# Reading a nanobody interface on a bacterial ribonuclease

The nanobody covers one face of a helix on its target, a bacterial ribonuclease, along with a nearby loop and the end of the chain. An exposed leucine lies among glutamines and a lysine, with glutamates off to the side, so the surface mixes hydrophobic, polar and charged groups.

Target sequence: MPAHRRAERSGRKAALSSLPPEAQRTLLLIKQGGPFPYPRKDGSTFGNYEKRLPYQPRGHYREYTVPTPGSRDRGARRIIAGSPPETSGEYYYTDNHYRSFRRIRE

Starting nanobody: QVQLVETGGGLVQPGGSLRLSCTASGFTVRDYYMNWVRQAPGKGLEWLSLILPRTNLTSYADSVKGRFTISRDNAKNTLYLQMNSLQPDDTAVYFCARQRGRWARPGVEYLDHWGQGTQVTVSS

The predicted pose of the binder on its target:
Amino acid sequence: MPAHRRAERSGRKAALSSLPPEAQRTLLLIKQGGPFPYPRKDGSTFGNYEKRLPYQPRGHYREYTVPTPGSRDRGARRIIAGSPPETSGEYYYTDNHYRSFRRIRE
Amino acid sequence: QVQLVETGGGLVQPGGSLRLSCTASGFTVRDYYMNWVRQAPGKGLEWLSLILPRTNLTSYADSVKGRFTISRDNAKNTLYLQMNSLQPDDTAVYFCARQRGRWARPGVEYLDHWGQGTQVTVSS
């Protein structure tokens, strides 16, 4: 009998140029060190408690808001940056409030 | 060998426009953070603008925002700076520069290759 095989999630990637313009601008701000649209939230630690990103020590992942046009709140779009955020080249995009991520390919 | 050559400088009246070109050899402009920087007489280097690799996303210093436009022609391996509404304070030597690494930080510290510069003079 053929074994039932559950496909493991592989690392998903997205080209930076395929992401919304707001995500591209947020990445530019991360690499510049700001200023950020939500300064009390942007740059704060992302805990990765659901382990959807590779394991890293606490403080490695930082989260940044990707503005949603027309939204009155922060919306569901984020970039997660590995440390150091300005230079690491380790960036993940979510458009569903951390439920899934794509690695940004620059 | 990496080279950058700026052209298009010259004398222009206040309110005028110029387009600077920066032709690159030894690397592909599309693949790098590319920058424009200027140095006014007796002043330090002033970062003006950058363009991100493989996209049209750009950033500008407040002093030139709305008047200057950075762009890239990948087929010609050439970077441009369109300068409009020029004023005497825009008089400077203008440089294009390639950025080392993935840093988008405004400033000149991470610029590893520079052209020789082109003079822009805004005077009546």

Every structure and binding outcome discussed here is computed rather than measured.

At the start, the nanobody's CDR2 loop rests Leu52 and Leu57 on target Leu28, while its Ser59 and Arg54 make hydrogen bonds to the target. From CDR3, Trp103 meets target Thr87, Ala104 meets target Lys31, and Arg105 pairs with target Glu86. Numbering runs sequentially along each chain and follows no antibody scheme. Each round makes one edit to the baseline, the best design so far.

## CDR2 and neighboring CDR1

Round 1. The binder's Leu57 lies against Gln24 and Leu28 on the target helix. What happens if we change leucine 57 to tyrosine?

Prediction: The modelled interface deteriorates, and the nanobody can no longer be placed with confidence. A long aromatic side chain with a polar tip may fit this spot less well than leucine does.

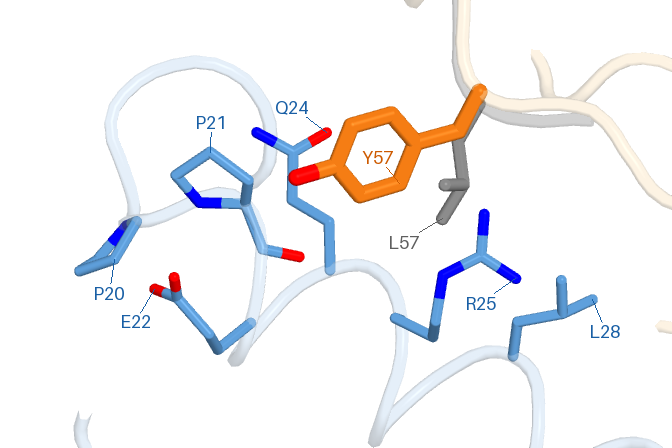
Leucine 57 to tyrosine, overlaid on the baseline pose near target Gln24, Arg25 and Leu28, with the old side chain gray, the new one orange and target residues blue. Dashes in these pictures mark polar contacts in a single prediction; the text goes by what most predictions agree on, which may be fewer bonds.

Round 2. The binder's Arg54 hydrogen-bonds to the backbone of target Glu106. How does the design respond to changing arginine 54 to valine?

Prediction: It underperforms in silico, with no reliable binding pose. Valine is short and its side chain cannot donate a hydrogen bond, so losing that link is a plausible cause.

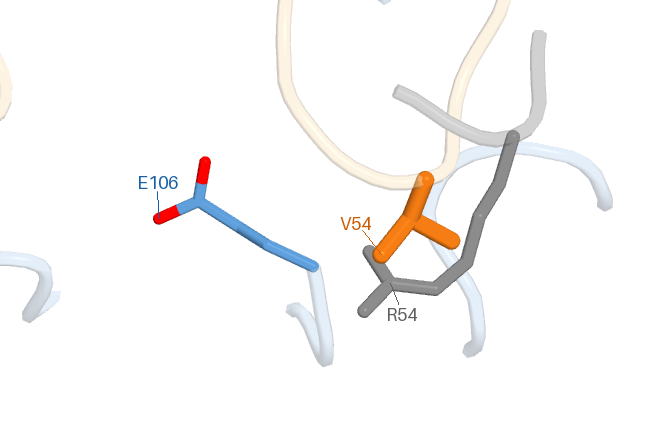
Arginine 54 to valine, shown with target Glu106.

Round 3. In CDR1, Tyr33 only grazes target Lys31 and Glu106. What do you expect from tyrosine 33 to threonine?

Prediction: This variant underperforms the baseline in silico, and its placement is uncertain. Such light contacts hardly explain the result, though the ring may support the nanobody's neighboring loops.

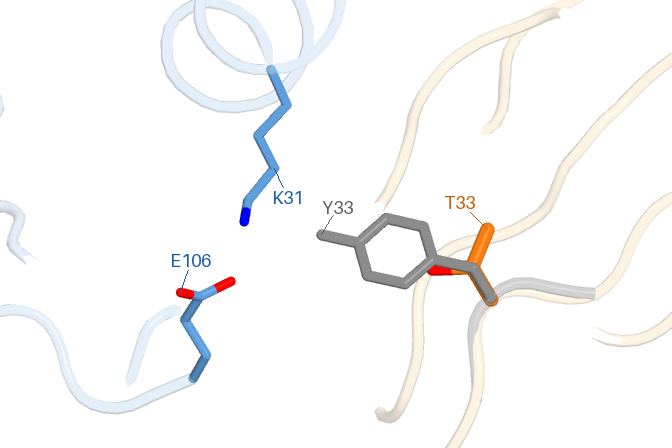
Tyrosine 33 to threonine, overlaid on the baseline pose beside target Lys31 and Glu106.

## CDR3 and CDR1 near the target's loops

Round 4. The binder's Arg102 brushes target Lys31, Glu86, Ser88, Gly89 and Glu106. Where does changing arginine 102 to leucine take us?

Prediction: The modelled interface deteriorates, leaving no dependable pose. With glutamates and backbone oxygens nearby, a flexible positive side chain probably suits this region better than a hydrocarbon.

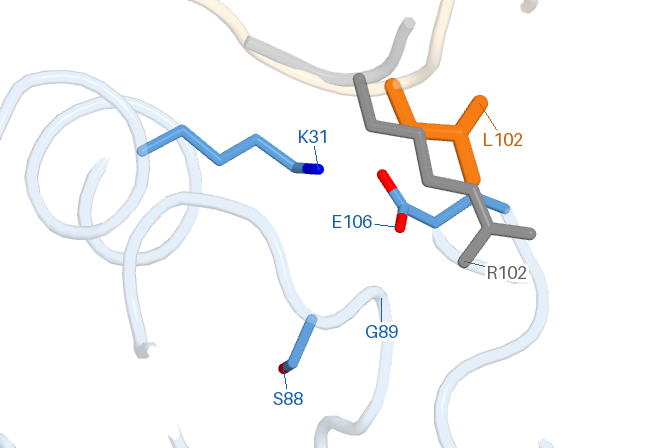
Arginine 102 to leucine, among target Lys31, Ser88, Gly89 and Glu106.

Round 5. The binder's Pro106 makes no lasting contact with the target. What follows from changing proline 106 to tyrosine?

Prediction: In silico, the edit underperforms, and no convincing complex emerges. Contacts offer no explanation, but proline restricts the backbone and may help hold CDR3 in shape.

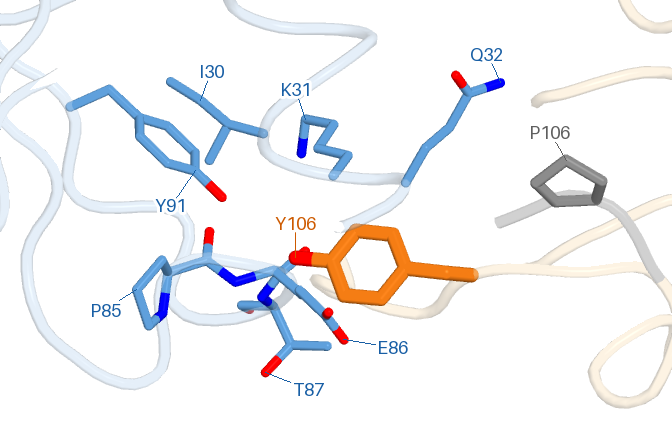
Proline 106 to tyrosine, overlaid on the baseline pose near target Lys31, Gln32, Glu86 and Thr87.

Round 6. The binder's Arg105 leans on target Gln32 and forms a salt bridge with target Glu86. How does arginine 105 to tyrosine fare?

Prediction: The modelled interface deteriorates, and the pose becomes doubtful. Tyrosine offers packing surface but no positive charge, so the missing salt bridge is a likely cost.

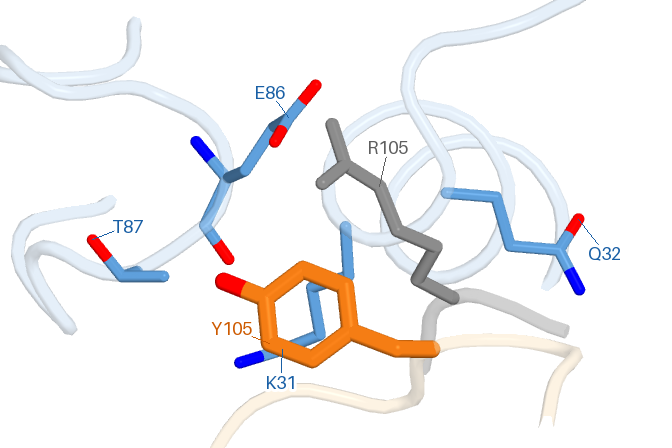
Arginine 105 to tyrosine, overlaid on the baseline pose with target Lys31, Gln32, Glu86 and Thr87.

Round 7. We return to the binder's Tyr33, at the fringe of target Lys31 and Glu106. What about tyrosine 33 to histidine?

Prediction: Histidine underperforms in silico and yields no trustworthy placement. A smaller, more polar ring apparently cannot stand in for tyrosine. The starting design is still the baseline.

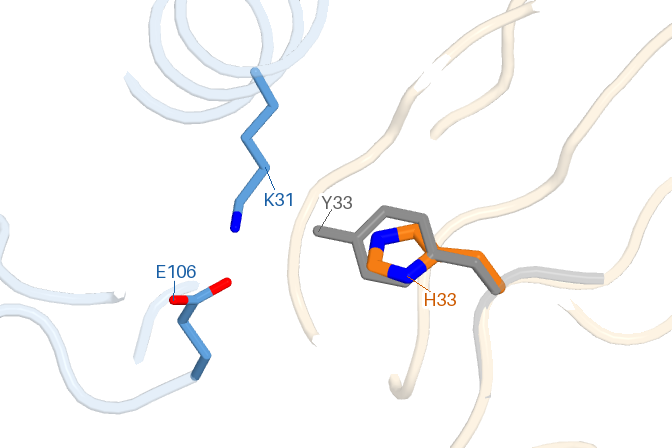
Tyrosine 33 to histidine, overlaid on the baseline pose next to target Lys31 and Glu106.

## The margins of CDR2 and CDR3

Round 8. In CDR2, Thr55 has no consistent partner on the target. What does changing threonine 55 to valine do?

Prediction: The modelled interface improves, and this variant becomes the baseline. Val55 settles against target Leu16 and Ser17. Valine has nearly the shape of threonine, with a methyl in place of the hydroxyl, which probably makes it a better neighbor for the target's leucine.

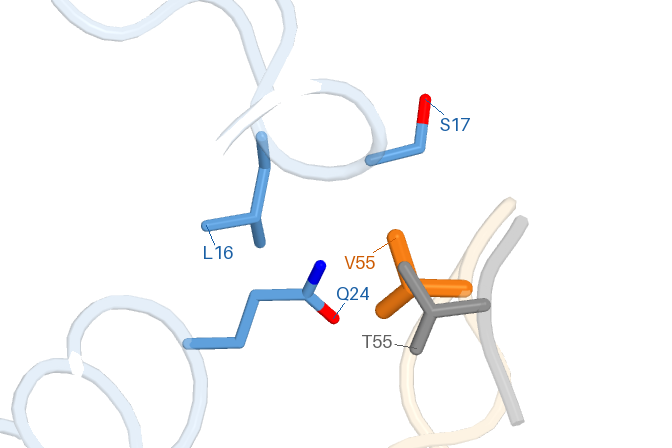
Threonine 55 to valine, with target Leu16, Ser17 and Gln24.

Round 9. In this baseline, the binder's Arg102 hydrogen-bonds to the backbone of target Ser88 and rests on target Gly89. What comes of changing arginine 102 to aspartate?

Prediction: The modelled interface deteriorates sharply, and no pose is credible. Aspartate cannot donate that hydrogen bond, and nearby target glutamates may repel it. Together with the leucine result, this suggests a preference for a long, positive donor.

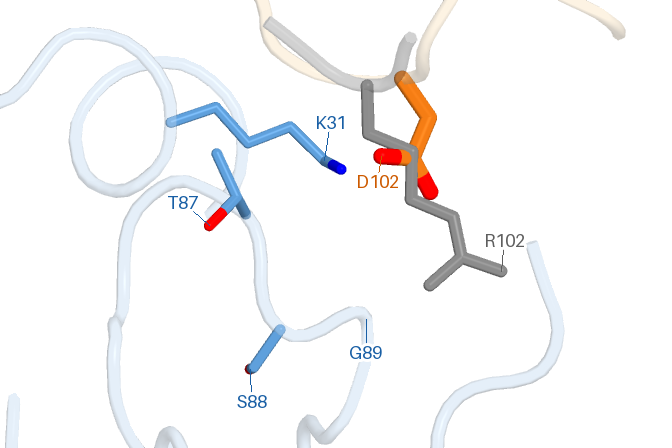
Arginine 102 to aspartate, near target Lys31, Thr87, Ser88 and Gly89.

Round 10. At the base of CDR3, Gln99 has no stable contact with the target. How does glutamine 99 to histidine compare?

Prediction: It underperforms in silico, so glutamine stays. His99 also lacks a steady partner on the target, and the contacts leave the difference unexplained.

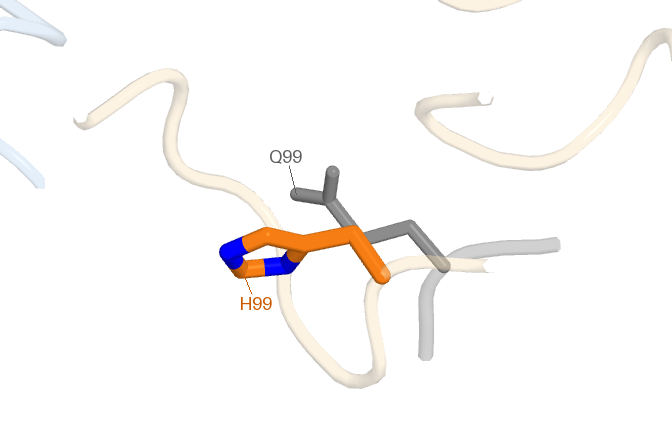
Glutamine 99 to histidine, with no target residue close enough to be drawn.

## The helix face and target Thr87

Round 11. The binder's Ser59 makes a hydrogen bond with target Gln32. Which way does serine 59 to isoleucine move the design?

Prediction: The variant outperforms the baseline in silico, and Ile59 is carried forward alongside Val55. It lies against target Leu28 and Gln32. Elsewhere, binder Leu52 regains its starting contact with Leu28, while binder Arg105 stops leaning on Gln32. Covering the exposed leucine seems to be worth more than a surface hydrogen bond that water can also supply.

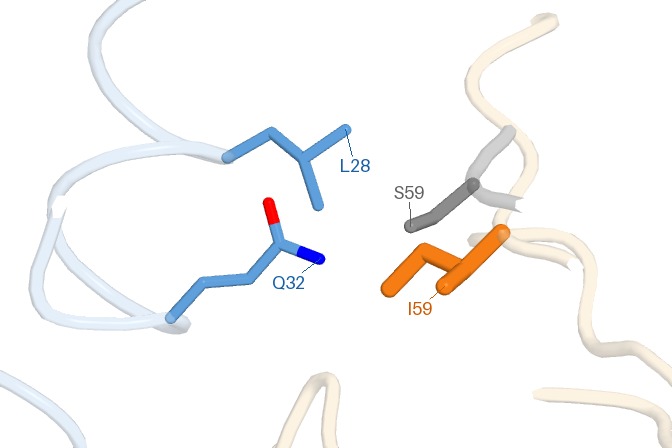
Serine 59 to isoleucine, beside target Leu28 and Gln32.

Round 12. In CDR3, Trp103 sits against target Thr87. What is your guess for tryptophan 103 to phenylalanine?

Prediction: The modelled interface improves, and Phe103 joins the baseline. It keeps the contact with Thr87, while binder Leu57 now reaches target Arg25 and binder Arg102 rests on target Glu106. The smaller ring may let the whole nanobody seat more snugly.

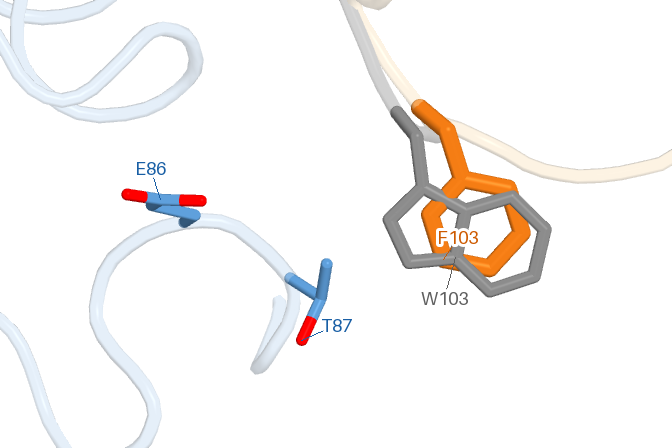
Tryptophan 103 to phenylalanine, with target Glu86 and Thr87.

## Around the target's C-terminus

Round 13. The binder's Tyr33 still makes only glancing contact with target Lys31 and Glu106. What happens on changing tyrosine 33 to glycine?

Prediction: The design underperforms by a wide margin in silico and has no well-defined pose. Glycine removes the side chain and loosens the backbone. With threonine and histidine also falling short, a structural role for the full tyrosine ring seems likely.

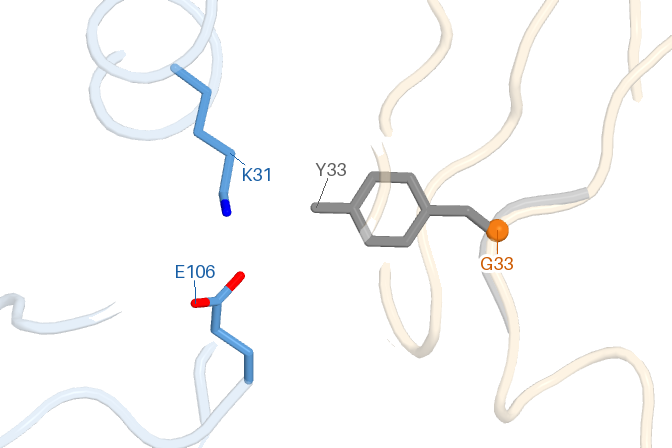
Tyrosine 33 to glycine, overlaid on the baseline pose near target Lys31 and Glu106.

Round 14. In the current baseline, the binder's Arg54 just skims target Ser17 and Glu106. How does arginine 54 to leucine turn out?

Prediction: The modelled interface deteriorates greatly, and the nanobody's position is unresolved. Arginine's faint contacts do not account for so large an effect. Since valine and leucine both remove its charge, attraction to the acidic end of the target chain may matter.

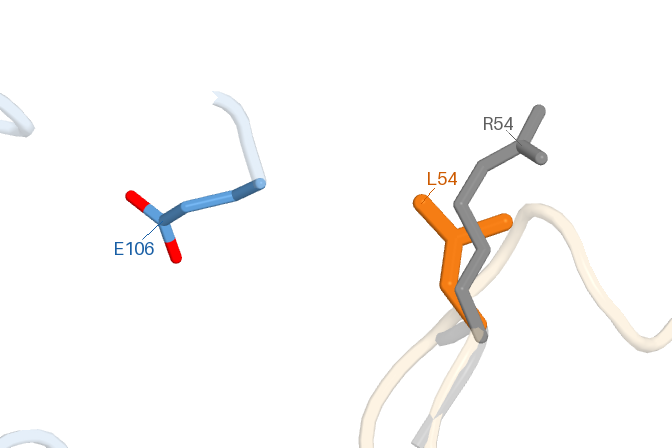
Arginine 54 to leucine, overlaid on the baseline pose with target Glu106.

## CDR2 over target Leu28

Round 15. The binder's Ile59 now rests on target Leu28 alone. With Phe103 in place, what is the effect of changing isoleucine 59 to serine?

Prediction: The reversal underperforms heavily in silico, so isoleucine stays. Ser59 recovers its hydrogen bond to target Gln32 but gives up Leu28, and binder Arg102 loses its packing against target Glu106. This supports the inference that nonpolar coverage matters more here than the hydrogen bond.

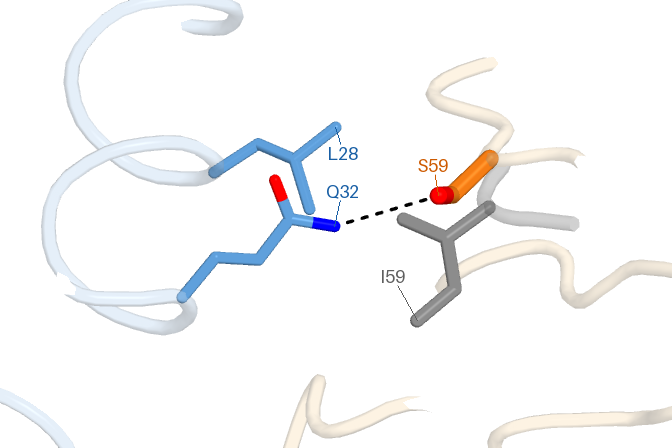
Isoleucine 59 to serine, shown with target Leu28 and Gln32.

Round 16. The binder's Leu52 also presses against target Leu28. What would you expect from leucine 52 to isoleucine?

Prediction: The modelled interface deteriorates steeply. Ile52 still meets Leu28, and binder Ile59 even gains contact with target Gln32, so the contacts do not explain the drop. Isoleucine branches closer to the backbone, which may disturb the local fit.

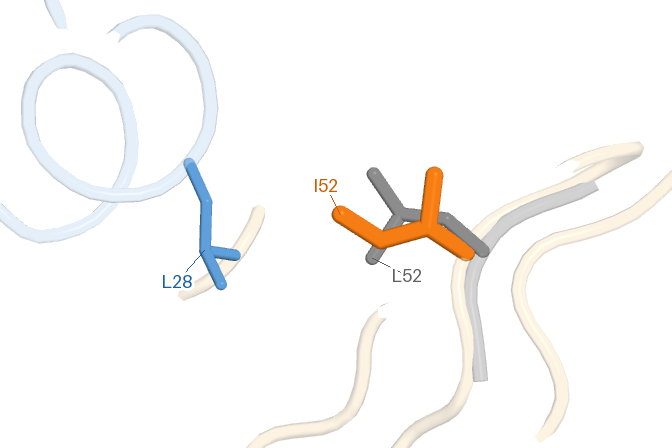
Leucine 52 to isoleucine, next to target Leu28.

## The interface as a whole

The best design is the baseline from round 12, which far outperforms the start in silico. It carries threonine 55 to valine, serine 59 to isoleucine and tryptophan 103 to phenylalanine, and its interface is predicted with moderate confidence.

Final nanobody: QVQLVETGGGLVQPGGSLRLSCTASGFTVRDYYMNWVRQAPGKGLEWLSLILPRVNLTIYADSVKGRFTISRDNAKNTLYLQMNSLQPDDTAVYFCARQRGRFARPGVEYLDHWGQGTQVTVSS

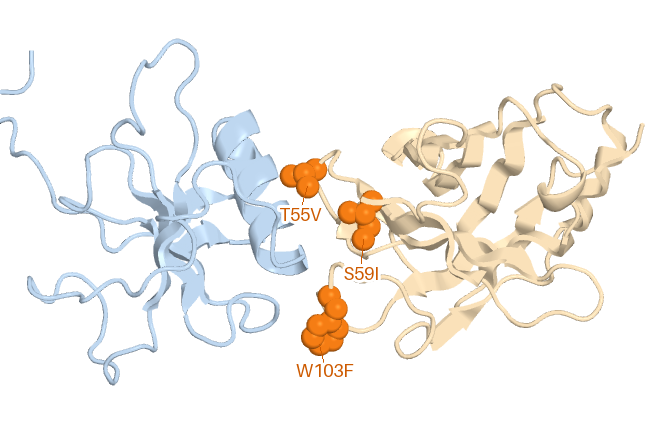
The whole final complex, with the target pale blue, the binder pale orange and the side chains that differ from the start as orange spheres.

The predictions favor an aliphatic CDR2 surface over the target's helical patch. Binder Leu52, Leu57 and Ile59 gather around target Leu28, with Leu57 also reaching target Gln24 and Arg25, and binder Val55 extends the cover to target Leu16, Ser17 and Gln24. In CDR3, they favor phenylalanine over tryptophan at 103, against target Thr87, and arginine at 102, which makes a backbone hydrogen bond with target Lys31 and lies against target Glu106. Binder Ala104 also rests on Lys31, though no alternative is tested there.

The predictions argue against adding hydrophobic groups indiscriminately. The binder's arginines at 54, 102 and 105, near the target's glutamates, do better than every replacement tried. Shape counts even on the nonpolar patch, where leucine is preferred to isoleucine at binder position 52 and to tyrosine at 57. They also favor keeping the binder's Tyr33, Gln99 and Pro106, which make little or no contact with the target but may hold the binding loops in place.